# Side-chain replacements in a minibinder against hemerythrin

The helical surface of *Propionibrio*-type hemerythrin considered here, from the bacterium *Propionivibrio*, mixes nonpolar side chains with acidic and basic ones. A binder must cover the nonpolar patches while leaving the neighboring charges either solvated or suitably paired. All structures and outcomes below were computed, and none was measured experimentally.

Target sequence: MDSDSVRPYVWRTDFELGIPLIDDQHRVLVKMINEAHHRLNGDPSAAEVSEIVNGLLSYADYHFETEERYAVEYGYDRAHGVAYAEHISEHRAFARDVADVARRLAAGERVETPALLTYLRRWLTDHILELDRRIGDFAGALD

Starting 64-residue minibinder: MLSRRLRRRFERVFRELSEENPSAGEQVREFYEWYERKGYDDGDDGNPFATFALNDLPEYLAER

Computed backbone of the complex, before any changes:
């Protein structure tokens, strides 16, 4: 059994892209997932889970818009149009997945909290190291 | 649209945070303004955005 949902989500130095605002927002997301791990340990109420999920969705959507704007400002969308489209698709898919969890909670459904936490941290880790890294490398090469 | 009461709470948090950490204050303000532009109709009480923006985000940003 993978028990990633019970371990602290630790900031890694290879998460840093070198874009200060984006790096700060990534740190906020890591802290949010750690707080979710702490608060949702045990038998959380539906209201507790809903509060965490909706806050995460709102901040993630905000963060995605910031990233997408920075990518355009750097010219990443023009230079690497296919990679940019893939990046957008991943943002939209994640937002849909988390919004679906939020809707199910609002309908009174129970959510498997350990699985949710595992999904969130795996998604964020892979997204930063694979997709966001490309934007960071592109921006760094513009110097 | 956020209520007048909620907006006053936000303005107080923004003002206080900006005096100690201008960068963190600016980021909280930008997130709040982004949320208003999205036009979400979440109501006043129990609004998860308000809880996060007023309580959690300032703390997370102040920590580095």
């Amino acid at each position: 059994m993978d028990s990633d949902s019970v371990r602290p989500y630790v900031w890694r130095t290879d998460f840093e892209l070198g874009i200060p605002l984006i790096d700060d927002q990534h740190r906020v997301l890591v802290k949010m997932i750690n707080e979710a791990h702490h608060r949702l340990n045990g038998d959380p109420s539906a209201a507790e889970v809903s509060e965490i999920v909706n806050g995460l969705l709102s901040y993630a959507d905000y963060h995605f818009e910031t990233e997408e704007r920075y990518a355009v400002e750097y010219g990443y969308d023009r230079a690497h149009g296919v990679a940019y489209a893939e990046h957008i698709s991943e943002h939209r898919a994640f937002a849909r997945d988390v919004a679906d969890v939020a809707r199910r909670l609002a309908a009174g459904e129970r959510v498997e909290t350990p699985a949710l936490l595992t999904y969130l941290r795996r998604w964020l880790t892979d997204h930063i190291l694979e997709l966001d890294r490309r934007i960071g490398d592109f921006a760094g090469a513009l110097d | 649209m956020l209520s007048r009461r909620l907006r006053r709470r936000f303005e107080r948090v923004f003002r206080e945070l900006s005096e100690e950490n201008p960068s963190a204050g600016e980021q909280v303000r930008e997130f709040y303004e982004w949320y208003e532009r999205k036009g979400y109709d979440d109501g006043d009480d129990g609004n998860p955005f308000a809880t996060f923006a007023l309580n959690d985000l300032p703390e997370y940003l102040a920590e580095r």

In the starting model, binder helix 2 placed F31 and W34 around target S58 and Y62. Binder helix 3 laid F52, L57 and Y60 across the patch formed by target V28, M32 and Y59. Each trial was made from, and compared with, the best design up to that point, called the reference.

## Trial 1. Q27I and Y60E

The paired replacements Q27I and Y60E ranked worse than the starting design. Binder Q27 had rested on target L21 and hydrogen-bonded to D24, while binder Y60 had covered target V28, K31 and M32. The variant could not be placed reliably. Losing the amide or bringing a carboxylate to a nonpolar patch may have been responsible, but the two were not separated.

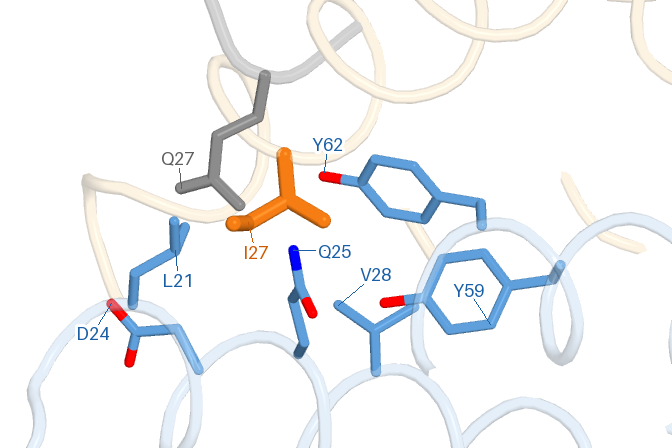
Q27I near target L21 and D24, with the old side chain in gray, the new one in orange and target residues in blue. Only one of the repeated predictions is pictured each time, with dashes for its possible hydrogen bonds; the text follows the consensus of the predictions, so the two can differ.

## Trial 2. E30R and Y60W

Combining E30R with Y60W gave a large predicted loss. Binder E30, in helix 2, had only grazed target Y62, whereas Y60 had lain against target V28, K31 and M32. One replacement reversed a charge and the other enlarged a ring. With no dependable model of the complex, neither could be singled out.

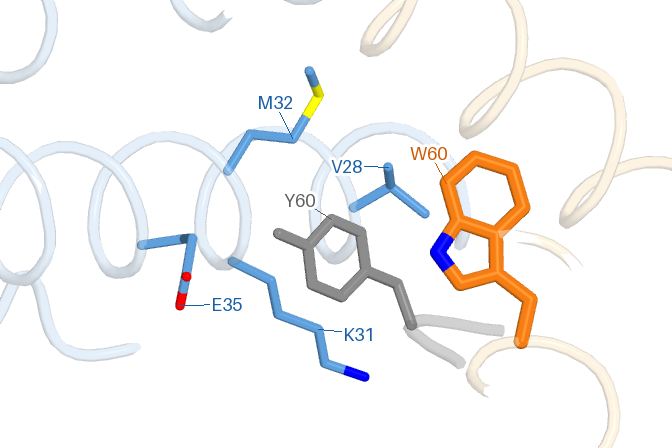
Y60W laid onto the reference pose, beside target V28, K31, M32 and E35.

## Trial 3. E30D and F52E

The calculation strongly favored E30D with F52E, and the variant became the reference. The shorter binder D30 packed against target Y62 and hydrogen-bonded to it, where E30 had made only glancing contact. Binder F52 had covered target M32 and Y59, but E52 merely brushed target K31.

The binder also shifted. Its Y35 and Y40 reached target S58, and Y40 hydrogen-bonded to target D61, while contacts such as binder L57 with target Y59 were lost. The benefit may have come from this reseating and could not be assigned to either replacement alone.

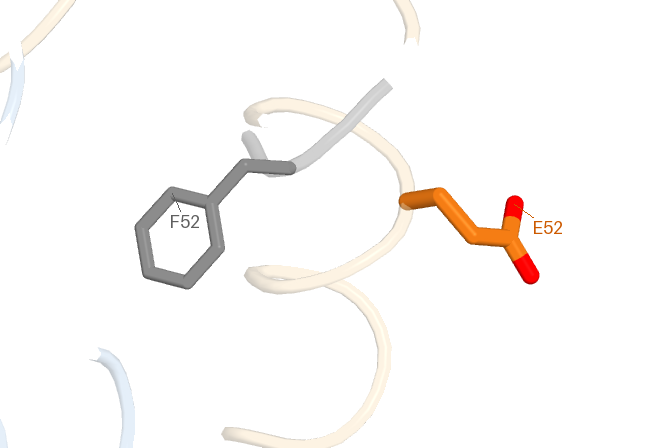
F52E, with the previous binder laid onto the new pose.

## Trial 4. E63P

E63P was expected to hurt. Binder E63, at the end of helix 3, had formed a salt bridge with target R27, and proline kept no consistent contact. New packing by binder Y60 and L61 apparently did not compensate. Proline lacks both the charge and a backbone NH, so it may also have disturbed the end of the helix.

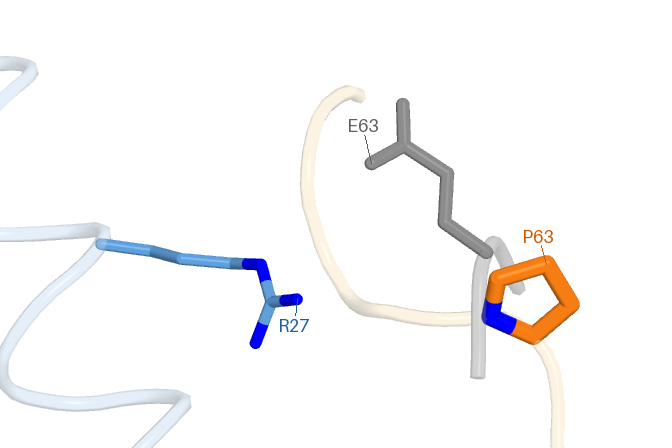
E63P beside target R27.

## Trial 5. N47H

N47H ranked far worse. Binder N47, early in helix 3, had hydrogen-bonded to the backbone of target E51 and sat against G55. Histidine only skimmed target S58, and the binder moved, losing the contacts of its Y40 with target S58 and D61. A ring may have been too bulky for such a close approach to the target backbone.

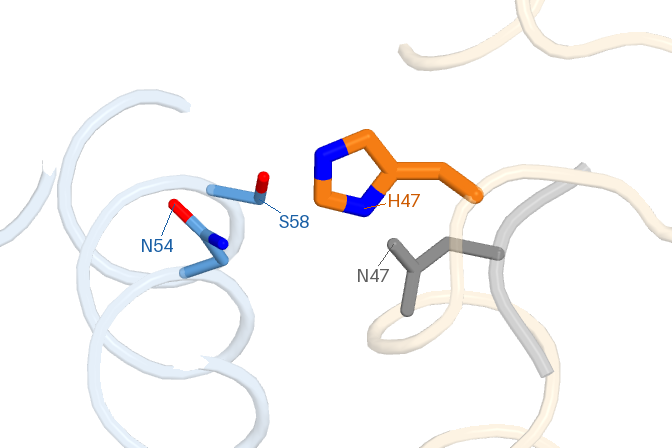
N47H near target N54 and S58, with the previous binder laid onto the new pose.

## Trial 6. W34V and F49V

W34V together with F49V was strongly disfavored. Binder W34 had contacted target S58, D61, Y62 and E65, and binder F49 had nestled among target M32, E35, A36, E51, I52 and L56. No credible bound arrangement emerged. Valine offers much less surface than either ring and is a poor helix former, so either replacement could have contributed.

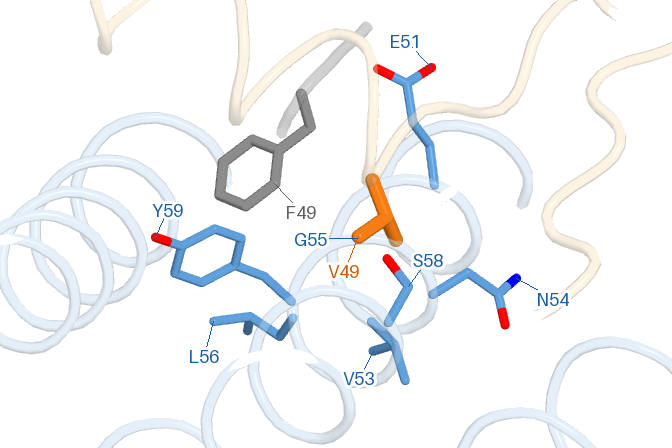
F49V superimposed on the reference pose, with target residues including E51, G55 and L56.

## Trial 7. W34F

W34F produced a predicted gain and was carried forward. Phenylalanine kept the packing against target D61, Y62 and E65 but gave up the S58 contact and the indole hydrogen bond to E65. Binder R37 now formed a salt bridge with target E65, and binder Y40 gained packing on target L57 and D61. The smaller ring plausibly preserved aromatic coverage while letting its neighbors approach.

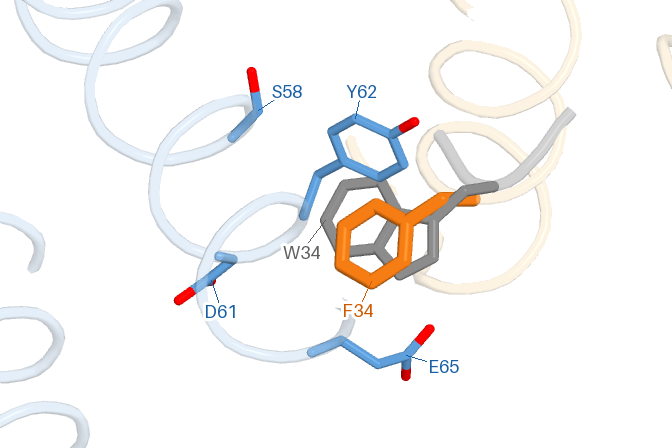
W34F among target S58, D61, Y62 and E65.

## Trial 8. L61N

A large predicted loss followed L61N. Binder L61 had made only marginal contact with target D24, and the variant had no trustworthy placement, so the contacts did not explain the result. Asparagine, more polar and less helix-favoring than leucine, may have weakened the binder's own fold.

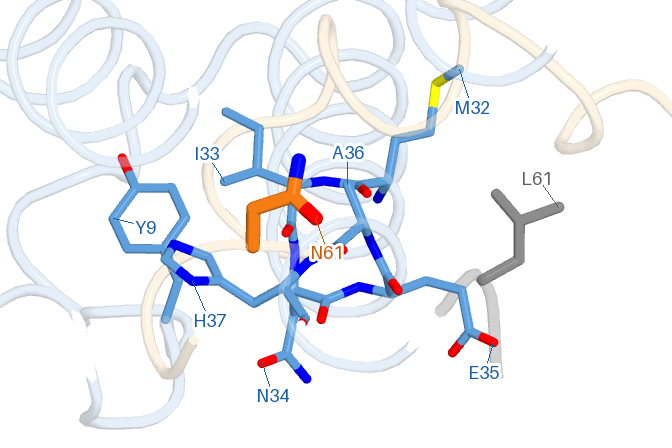
L61N laid onto the reference pose, with target residues including M32, E35 and A36.

## Trial 9. F49A

F49A ranked far below the reference. It removed the ring that had lain among target M32, A36, I52 and L56, and the complex could no longer be modelled with confidence. This single replacement isolated the importance of binder F49: a methyl group presumably could not fill the same largely nonpolar recess.

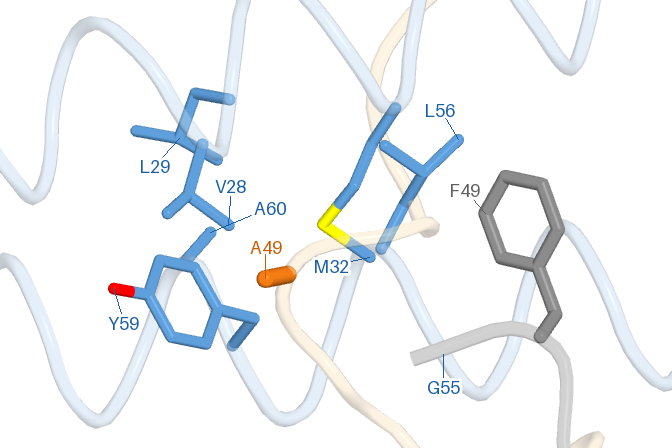
F49A overlaid on the reference pose, near target M32, G55, L56 and Y59.

## Trial 10. D56N

The calculation disfavored D56N. Binder D56, in helix 3, had packed against target K31 and formed a salt bridge with it, whereas asparagine held no persistent contact. Binder D42 also lost its hydrogen bond to target N54, and binder L57 left target V28. Because the amide is nearly the same size as the acid, the result pointed to the missing charge.

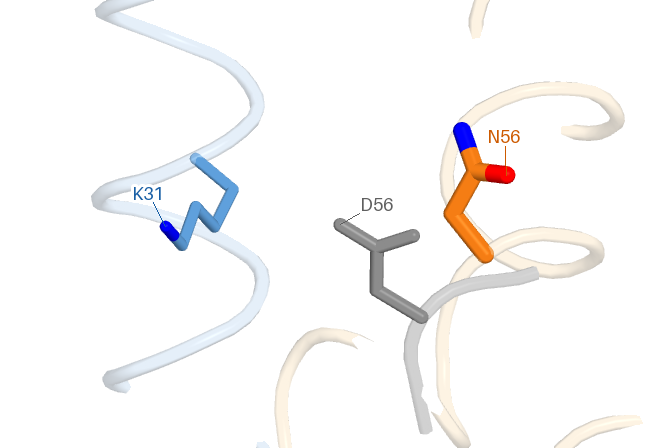
D56N beside target K31.

## Trial 11. A53V

A53V left the ranking essentially unchanged, and the reference kept alanine. In helix 3, binder A53 had touched target M32, and valine reached K31 and E35 as well. However, binder L57 and Y60 lost their packing on target V28 and R27, respectively. The added local contact appeared to be offset by losses elsewhere.

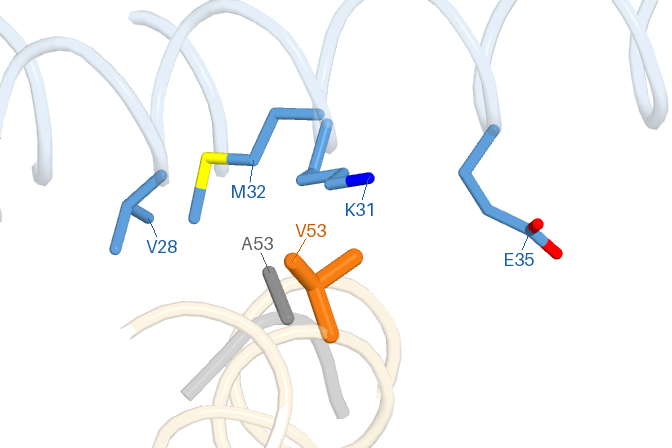
A53V among target V28, K31, M32 and E35.

## Trial 12. R37I

R37I was expected to hurt considerably. Binder R37, in helix 2, had paired with target E65, an interaction unavailable to the short, uncharged isoleucine. Loss of that salt bridge was a likely cause, although the variant's position on the target was too uncertain to show what else had changed.

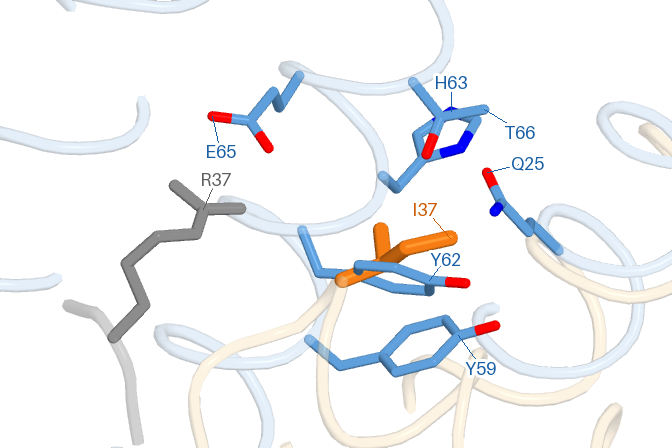
R37I laid onto the reference pose, near target Y62, E65 and T66.

## Trial 13. N47D and P48E

The double replacement N47D and P48E ranked much worse. Binder N47 and P48 had both contacted target E51, but neither new residue engaged the target steadily. The binder shifted, and its Y40 came away from target L57 and S58. Repulsion between the added carboxylates and target E51 was plausible, though the share of each was unknown.

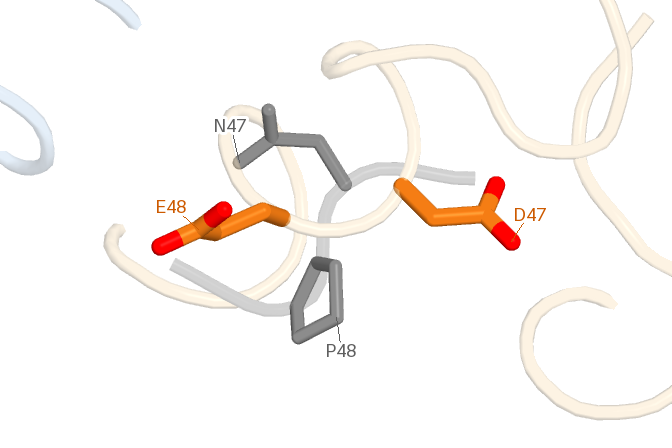
N47D and P48E, with the previous binder laid onto the new pose.

## Trial 14. P48A

P48A ranked better and entered the reference. Alanine touched target E51 more lightly than proline had, yet binder F49 and A50 now settled against target G55. Removing the proline ring may have let the start of helix 3 seat more closely. The predicted gain came despite the loss of polar links, including binder K38 to target E65 and binder N47 to the backbone of target E51.

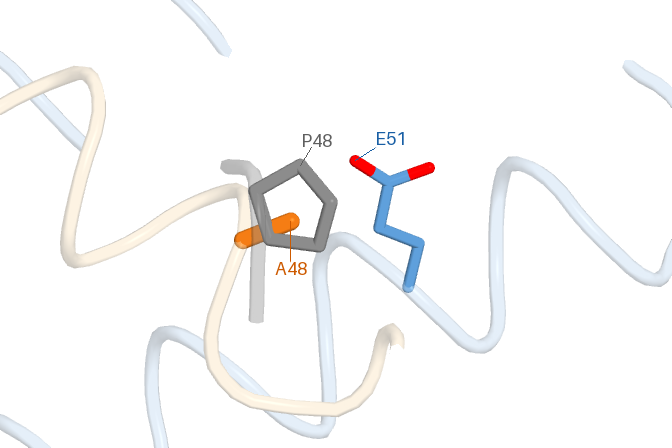
P48A beside target E51.

## Trial 15. A50S

A50S brought a large predicted loss. The methyl group of binder A50 had been well placed to meet target G55, and the serine variant yielded no reliable complex. Glycine allows a very close approach between helices, so an added hydroxyl may have been crowded or buried without a hydrogen-bond partner.

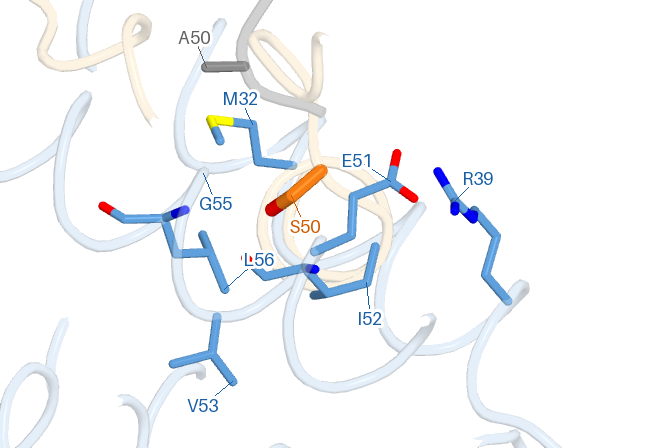
A50S superimposed on the reference pose, near target I52, G55 and L56.

## Trial 16. F49L and D56S

F49L combined with D56S was heavily disfavored by the calculation. Binder F49 had by now extended its packing to target R39 and G55, and binder D56 had retained its salt bridge with target K31. The variant's binding mode was unresolved. Leucine lacks the flat ring and serine lacks the charge, so the trial could not show whether leucine alone would be tolerated.

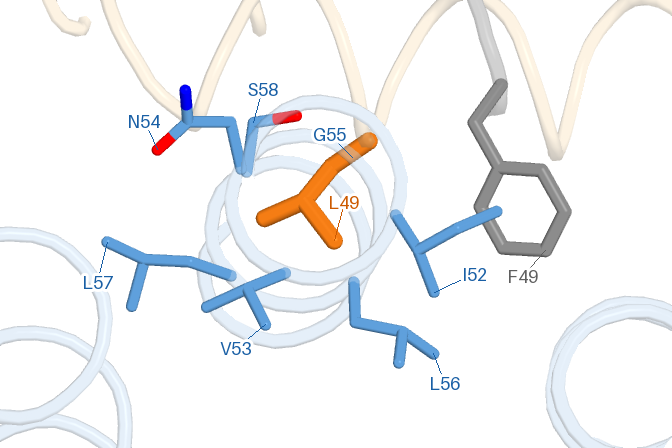
F49L overlaid on the reference pose, with target residues including I52, G55 and L56.

## Trial 17. D56Y

D56Y ranked far worse. The salt bridge to target K31 gave way to a faint contact with target M32. Binder F31 also lost its packing on target S58, as did binder F49 on target E51, although a few contacts formed elsewhere. As with D56N, removal of the charge probably mattered, and the added bulk may have increased the penalty.

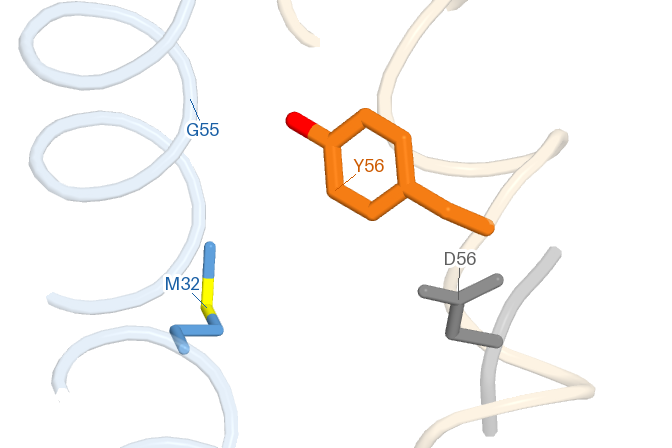
D56Y near target M32 and G55, with the previous binder laid onto the new pose.

## The resulting design and the target's preferences

The best design overall came from trial 14. It carried E30D, W34F, P48A and F52E, ranked far better than the start and had a confidently predicted interface.

Final sequence: MLSRRLRRRFERVFRELSEENPSAGEQVRDFYEFYERKGYDDGDDGNAFATEALNDLPEYLAER

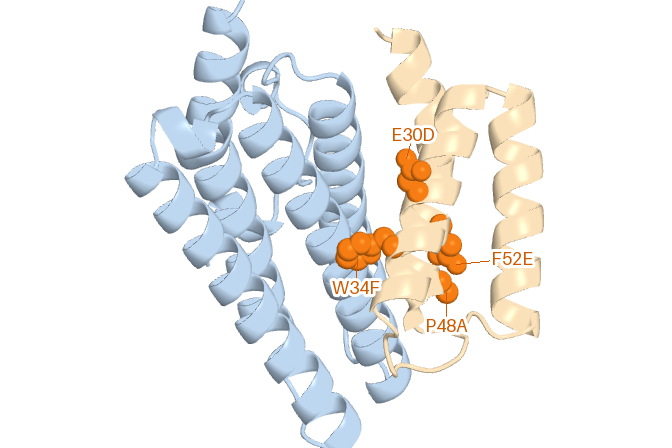
The whole final complex, with the target in pale blue, the binder in pale orange and side chains that differ from the start as orange spheres.

The predictions favored a large aromatic side chain at binder position 49, among target M32, A36, I52 and L56. It was best flanked by small residues, with alanine preferred over proline at 48 and over serine at 50, opposite target G55. On helix 2, binder F31 and F34 covered target Y62, and phenylalanine was preferred to tryptophan at 34. Binder L54, L57 and Y60 covered target V28, and binder Y40 hydrogen-bonded to target D61, although none of these was tested alone.

Around this packing, the calculation favored complementary charges: binder R37 for target E65, D56 for target K31 and E63 for target R27. Binder D30 and E52, favored as a pair, finally met target Y62 and R39, respectively.

The predictions argued against shrinking binder F49, neutralizing the charges at 37, 56 or 63, placing histidine at 47 or acids at both 47 and 48, and replacing L61 with asparagine despite its slight contact with the target.